Nanobody substitutions against an ArsR family transcriptional regulator

The target is an ArsR family transcriptional regulator, or one domain of it: MHKIEIVKKDGKKVTYDLTPSAKVAFEAEFKTGWRKRLGELQMESDLWWFAWRLEKDAGKTDLAFGDEYINQYSDVDLVYDSKNG

Starting nanobody, numbered sequentially along the chain: QVQLVESGGGLVQAGGSLRLSCAASGSIIGRYAIGWYRQAPGKQRDFLAVINLFFDTKYADSVKGRFTISRDNAKNTAYLQMNSLKVEDTAVYYCAALRYFSRKPSYWGQGTQVTVSS

The two are predicted to dock like this:
């Protein structure tokens, strides 16, 4: 299963699964398959978009996607957990 | 912290095959794309192949159709299957780990020698 990991400024990490709803929302936003776009473009901004959307869906942020949201954190990574997929 | 160890190098006759392994430490392989590179004496290190976190692959033109990269994340290992080897494939072969959005490796293995005799 693909996951987003964000790193807080104190170094602590938070990990979110890429949910079906976040994947569908991403495809509606960017007009392309989420797996194709992530695999082909490998853009850091796409990871931040997923981080934002997953936190929005979880009720962890009311901020719009953008610098104010991103600047709360120090880093972002994509993680693949082979146990789930 | 991240360690990569290549194995499977050696001497092989032209036209032969060899499979290289790249063992990554811990569960770290799930965080990186894995690439294979090589360096012949007196030459720059050349890109050969990469496999990303979606199992998409890219190859240098010089090895397309002869080399196949793969990964087994459960075993923390990536592989390079090398077929139809040529004398010009003689080099030290390196595996490398790359962050999702980086085109430059963050970590390198120490290398394994491949020698192809005619």
């Amino acid at each position: 299963m693909h996951k987003i990991e964000i790193v807080k400024k104190d170094g602590k990490k938070v990990t979110y699964d890429l949910t079906p709803s976040a994947k569908v929302a991403f495809e509606a936003e960017f007009k392309t398959g989420w797996r194709k776009r992530l695999g082909e473009l490998q853009m850091e901004s796409d990871l931040w978009w997923f981080a934002w959307r997953l936190e929005k869906d979880a009720g962890k942020t009311d901020l719009a996607f953008g610098d104010e949201y991103i600047n709360q954190y120090s880093d972002v990574d994509l993680v693949y957990d082979s146990k789930n997929g | 912290q991240v360690q990569l160890v290549e194995s499977g190098g050696g001497l092989v006759q032209a036209g032969g095959s060899l499979r290289l392994s790249c063992a990554a430490s811990g569960s770290i392989i799930g965080r990186y794309a894995i690439g294979w590179y090589r360096q012949a004496p007196g030459k720059q290190r050349d890109f050969l192949a990469v496999i990303n976190l979606f199992f998409d692959t890219k190859y240098a033109d010089s090895v397309k159709g002869r080399f196949t990269i793969s990964r087994d994340n459960a075993k923390n290992t990536a592989y390079l299957q090398m077929n139809s080897l040529k004398v010009e494939d003689t080099a030290v072969y390196y595996c490398a780990a790359l962050r999702y959005f980086s085109r430059k490796p963050s970590y390198w293995g120490q290398g394994t020698q491949v020698t192809v005799s005619s």

All structures and outcomes here come from a structural model, and are plausible predictions that no experiment has verified.

The first trial is L53Y+F54Y+R99Y+Y100L. In the binder's CDR2, L53 touches target H2 and L78, while F54 nestles among target H2, W34, R35, L38, G39 and L78. In CDR3, R99 forms salt bridges with target D75 and D77, and Y100 lies against target L38, Q42, L47 and L78. The variant is far less likely to bind, by the model, and the starting sequence remains the working design. No reliable pose emerges. Losing the salt bridges while reshaping hydrophobic contacts may be too much, but the substitutions cannot be judged separately.

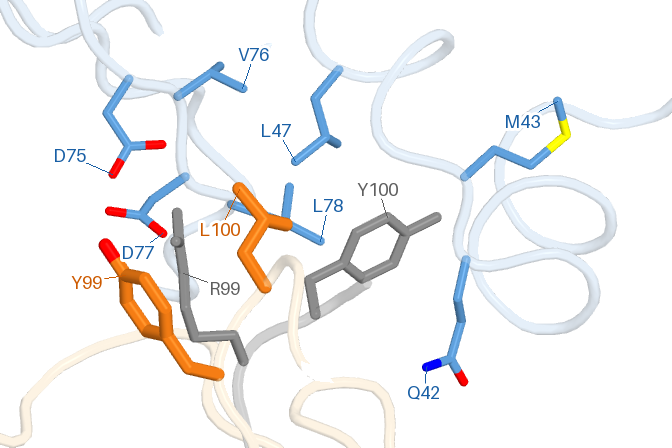
Y100L and R99Y overlaid on the earlier pose near target Q42, L47, D75, D77 and L78, with old side chains gray, new ones orange and target residues blue. The close-ups each come from a single predicted structure, whose polar contacts are dashed; some don't hold up in repeat predictions, and the text doesn't count them.

Trial 2 is F101L, in CDR3, where the phenylalanine rests on target E44 and L47. The modelled interaction gets weaker, and F101 stays. Leucine reaches the same residues, so the contacts offer no clear explanation. A flat ring may simply cover this patch better.

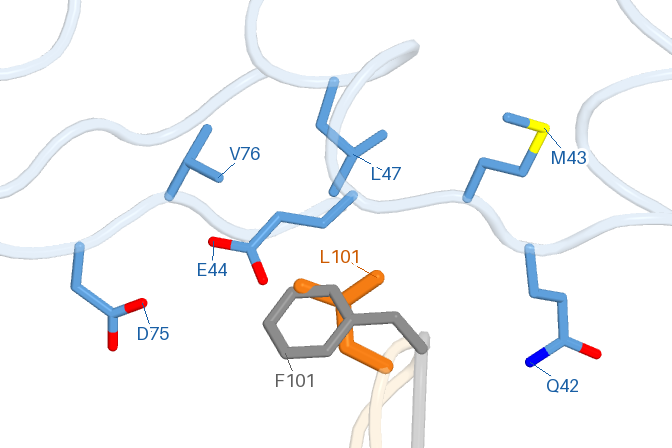
F101L beside target Q42, M43, E44 and L47.

Trial 3 makes D56R in CDR2. The aspartate only grazes target G39. By the model, binding becomes more likely, and R56 enters the working design. Arginine lies along target G39 and E40 and forms a salt bridge with E40. The gain probably comes from reaching this helix, and from removing a negative charge near a glutamate.

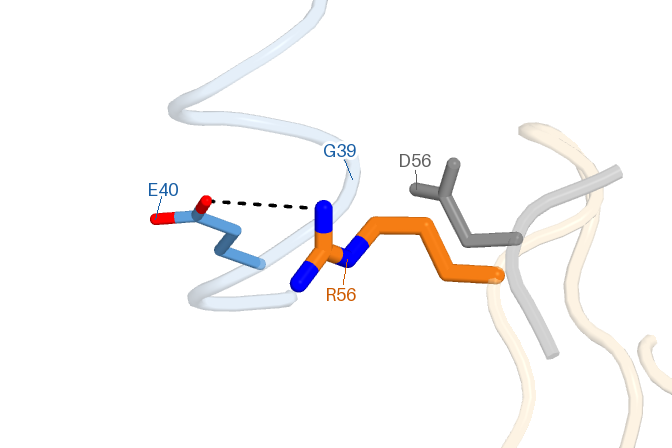
D56R with target G39 and E40.

Trial 4, F101G, removes the ring that covers target E44 and L47. The modelled interaction weakens, so the substitution is dropped. Glycine makes a backbone hydrogen bond to target Q42 but gives up the side-chain packing. Together with the leucine result, this suggests that the position benefits from a large hydrophobic surface.

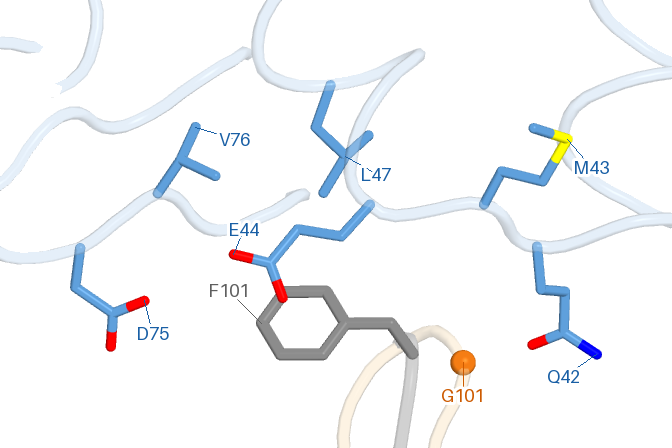
F101G near target Q42, M43, E44 and L47.

In trial 5 the substitution is N52S. This CDR2 asparagine hydrogen-bonds to the backbone of target G39, and both bonds to and leans on target Q42. The model rates the variant far less likely to bind, and N52 is retained. Serine holds no lasting contact with the target. It is polar too, but apparently too short to reach these partners.

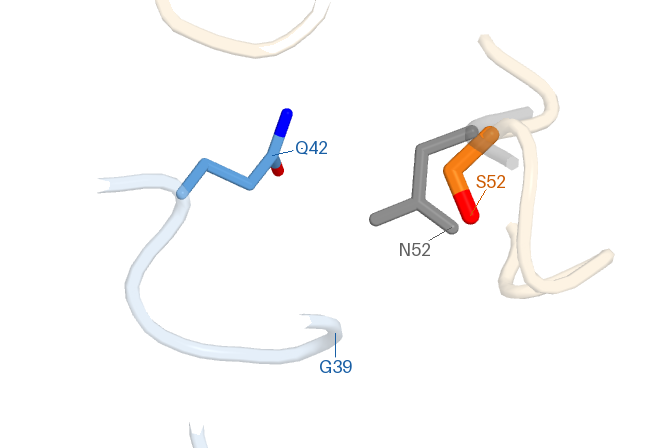
N52S with target G39 and Q42.

Trial 6 is Y100S. Besides packing against target L38, Q42, L47 and L78, the tyrosine hydrogen-bonds to the backbone of L38 and Q42. The modelled interaction gets much weaker, and the working design is unchanged. Serine finds hydrogen bonds to target D77 and the L78 backbone, but leaves L38 and L47 uncovered. Polar contacts seem a poor substitute for filling a leucine-lined site.

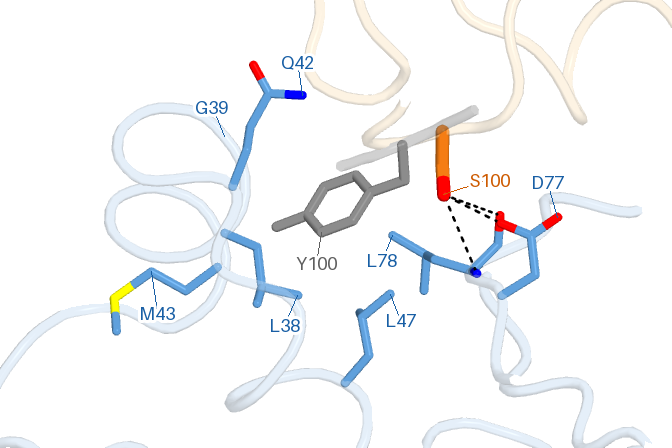
Y100S among target L38, Q42, L47, D77 and L78.

Trial 7 makes A33N in CDR1, where the alanine has no consistent contact with the target. This variant is more likely to bind, by the model, and becomes the working design. N33 hydrogen-bonds to target Q42, while binder N52 and Y100 lose their bonds to that residue. Elsewhere, the backbone of binder A74 gains a bond to target S82. The amide may be a well-placed partner for Q42, although with bonds traded like this the source of the gain is uncertain.

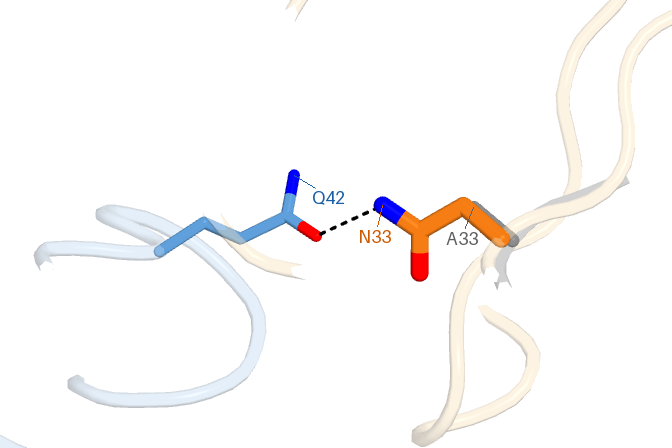
A33N with target Q42.

Trial 8, Y100R, replaces the ring that sits against target L38, Q42, L47 and L78. A much weaker modelled interaction results, and tyrosine stays. Arginine touches target Q42 and forms a salt bridge with D77, but loses contact with the leucines. Binder F55 also comes off target Y80. The charged group probably suits this hydrophobic site too poorly for a salt bridge to compensate.

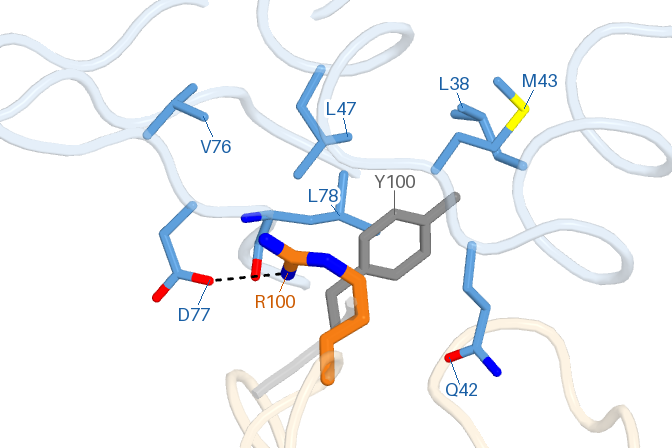
Y100R among target L38, Q42, L47, D77 and L78.

Trial 9 is F54L. The phenylalanine sits between the target's W34, R35, L38 and G39 on a helix and its H2 and L78 on strands. The modelled interaction is essentially unchanged, and the working design keeps F54. Leucine still touches target H2, W34, L38 and G39, though not R35 or L78. This pocket appears to accept a sizeable hydrophobic side chain without needing an aromatic one.

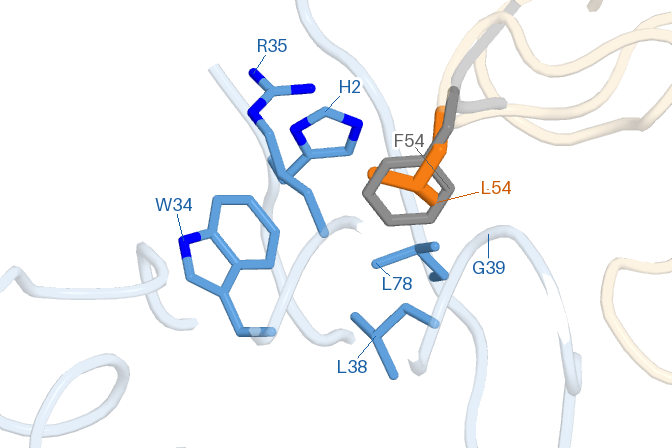
F54L among target H2, W34, R35, L38, G39 and L78.

Trial 10 tests N52H. The asparagine at this stage bonds to the backbone of target G39 and rests on Q42. Binding is far less likely, by the model, so N52 stays. Histidine packs against and hydrogen-bonds to target Q42 but misses G39, and binder L53 loses its backbone bond to target H2. Serine also lacked the G39 bond, which suggests that the length and shape of asparagine matter for seating CDR2.

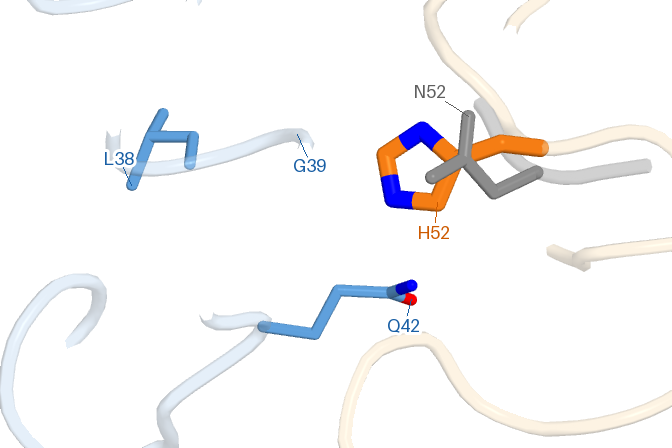
N52H near target L38, G39 and Q42.

Trial 11 is Y100M. The tyrosine bonds to the backbone of target L38 and packs against L38, Q42, L47 and L78. The modelled interaction gets weaker, and the substitution is set aside. Methionine keeps those packing partners but not the hydrogen bond, and binder contacts with target H2, Y80 and S82 lapse. Its hydrophobic character may explain why it costs less than serine or arginine, while a rigid ring may fill the site better still.

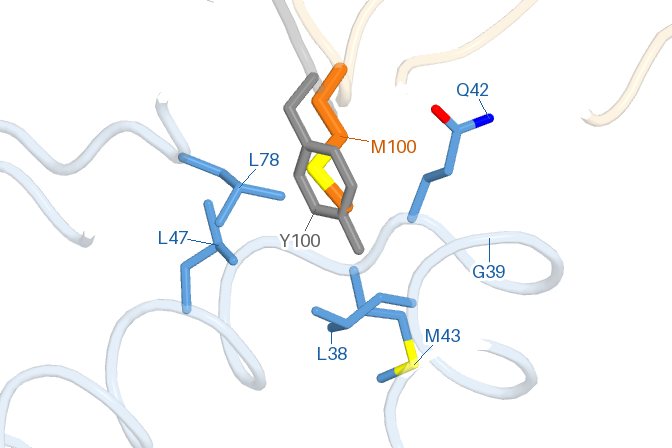
Y100M among target L38, Q42, L47 and L78.

Trial 12 combines G30A+N52D+L53I+F55Y. G30, in CDR1, makes a backbone-to-backbone hydrogen bond with target Y80, and F55, in CDR2, rests on that same tyrosine. N52 engages target G39 and Q42, and L53 engages H2 and L78. The model finds this variant far less likely to bind, and nothing is carried forward. It cannot place the binder with confidence. N52D is one suspect, since aspartate cannot donate a hydrogen bond to a backbone carbonyl as asparagine can, but no substitution is isolated here.

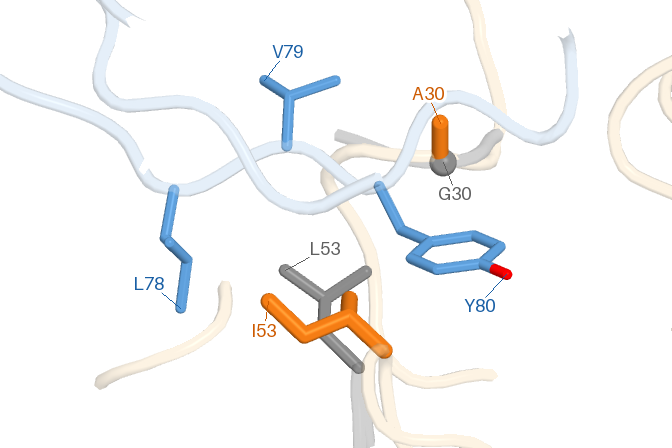
L53I and G30A near target L78, V79 and Y80.

Trial 13 makes F54V, in the pocket formed by target H2, W34, R35, L38, G39 and L78. The modelled interaction weakens, leaving the working design as it is. Valine touches only target H2, R35 and L38. Shorter than leucine and branched close to the backbone, it probably cannot reach deep enough to meet W34.

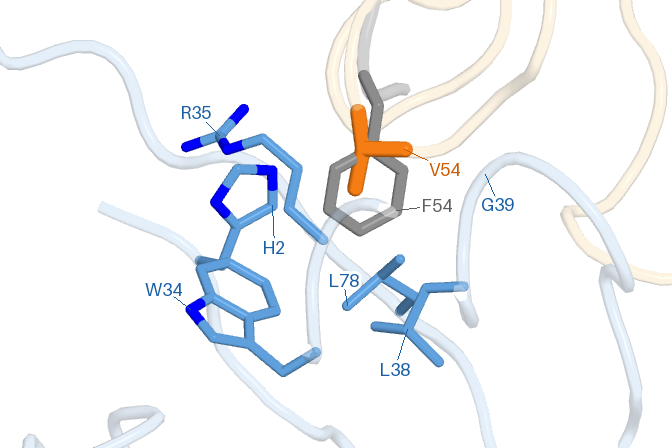
F54V among target H2, W34, R35, L38, G39 and L78.

Trial 14 is G30N+F54W+R56W+Y100F. Beforehand, G30 bonds to the backbone of target Y80, F54 fills the pocket by W34, R56 pairs with E40, and Y100 lies among L38, L47 and L78. The modelled interaction becomes much weaker, and the set is dropped. N30, W54 and F100 largely preserve the old contacts, and W56 rests on target K36 and E40 without a salt bridge. However, binder N52, L53 and F55 lose contacts with target Q42, H2 and Y80, respectively. The added bulk may push CDR2 out of position, though no single substitution can be blamed.

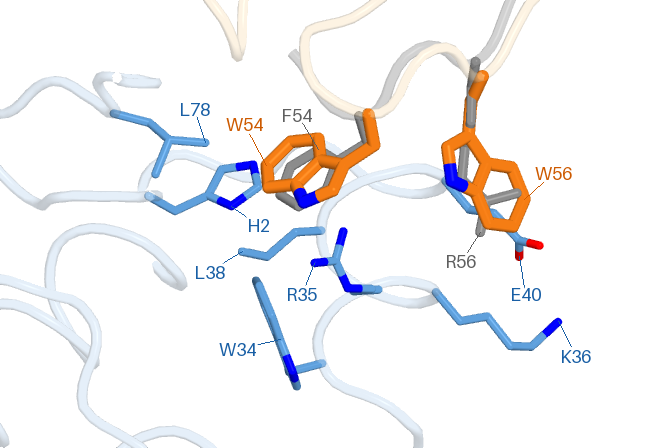
F54W and R56W near target H2, W34, R35, K36, L38 and E40.

Trial 15 is F54L+F55W+R56F+Y100F. F54 occupies the pocket by target W34, F55 rests on Y80, R56 pairs with E40, and Y100 lies among L38, L47 and L78. By the model the variant is more likely to bind, and the whole set joins the working design. L54 occupies the pocket and makes a backbone bond to target R35, while W55 stays on Y80. F56 gives up the salt bridge but spreads over target R35, K36, G39 and E40. F100 keeps the tyrosine's packing, and binder N52 takes back the bond to target Q42 from N33.

Broader packing along the helix is a plausible reason. F54L alone was neutral and Y100F also appeared in the weaker modelled complex of trial 14, so the credit belongs to the combination.

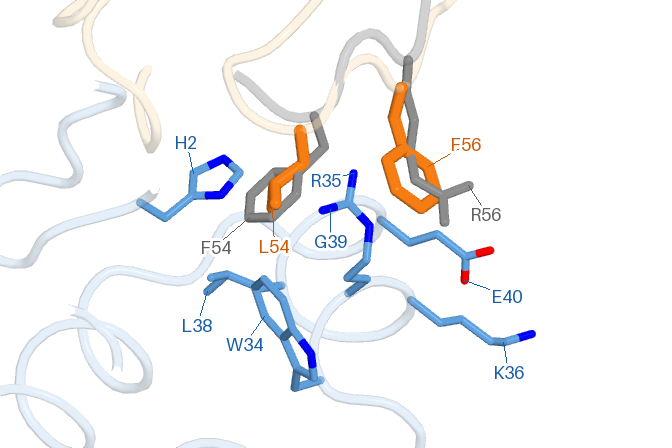
F54L and R56F near target H2, W34, R35, K36, L38, G39 and E40.

Trial 16 makes L54A, shortening the side chain that meets target H2, W34, L38, G39 and L78. The variant is far less likely to bind, by the model, and L54 is kept. No dependable pose is found. A methyl group presumably leaves the pocket mostly empty, extending the trend seen with valine.

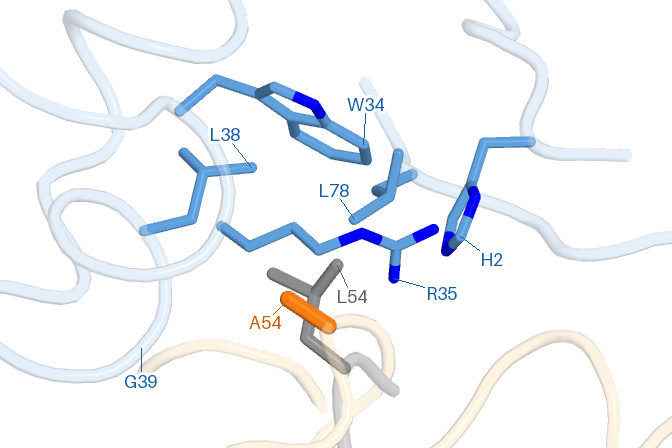
L54A near target H2, W34, R35, L38, G39 and L78.

Trial 17 combines L53S+L54I+F56Y+F101I. L53 rests on target L78, L54 fills the pocket by W34, F56 covers the helix from R35 to E40, and F101 lies on E44 and L47. The modelled interaction gets far weaker, and the working design stands. The binder has no well-defined placement, so contacts cannot identify the cause. Disturbing several hydrophobic anchors together may be responsible.

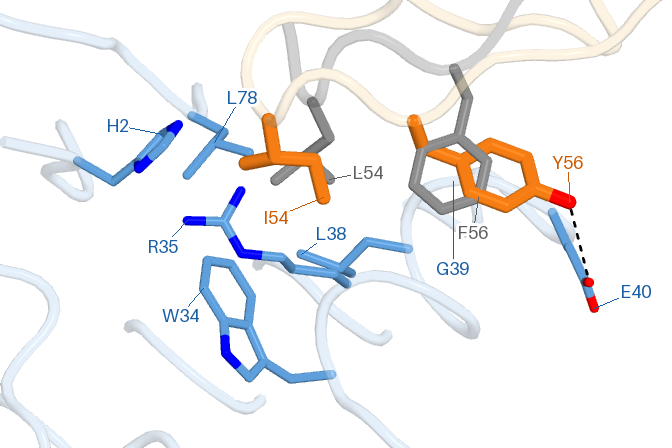
L54I and F56Y near target W34, R35, L38, G39, E40 and L78.

The best design overall comes from trial 15 and differs from the start by A33N+F54L+F55W+D56F+Y100F. By the model it is far more likely to bind than the starting nanobody, and its interface is predicted with confidence: QVQLVESGGGLVQAGGSLRLSCAASGSIIGRYNIGWYRQAPGKQRDFLAVINLLWFTKYADSVKGRFTISRDNAKNTAYLQMNSLKVEDTAVYYCAALRFFSRKPSYWGQGTQVTVSS

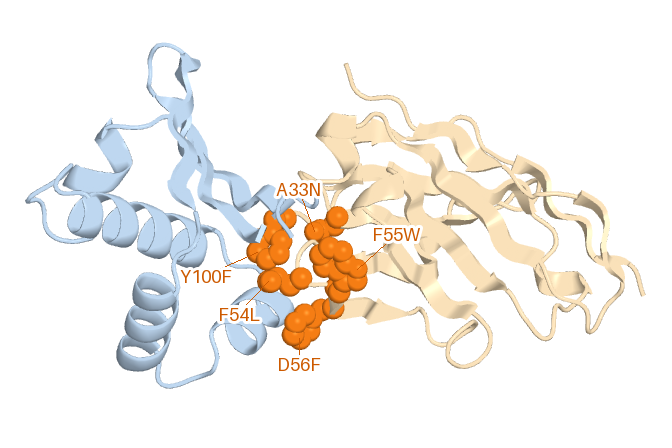
The whole final complex, with the target pale blue, the binder pale orange and side chains that differ from the start as orange spheres.

Against this target, the predictions favor well-fitted hydrophobic side chains between the helices and strands. Binder position 54 needs leucine or phenylalanine for the pocket by target W34 and L38. Position 100 favors an aromatic ring among target L38, L47 and L78, and position 101 favors phenylalanine over target E44 and L47. At position 56, arginine is preferred to aspartate near target E40, and phenylalanine serves well in the final combination, alongside tryptophan at 55 on target Y80.

Among polar residues, the predictions favor asparagine at binder position 52, bonded to the target G39 backbone. Asparagine at 33 helped when introduced, though its bond to target Q42 does not persist. Binder R99 keeps its salt bridges to target D75 and D77, R31 pairs with target E5, and G30 and L53 hold target Y80 and H2 through backbone bonds, but none of these was tested alone. The changes to avoid, by the model, are small side chains at 54, smaller ones than phenylalanine at 101, serine or histidine at 52, and trading the ring at 100 for a hydrogen bond or a salt bridge.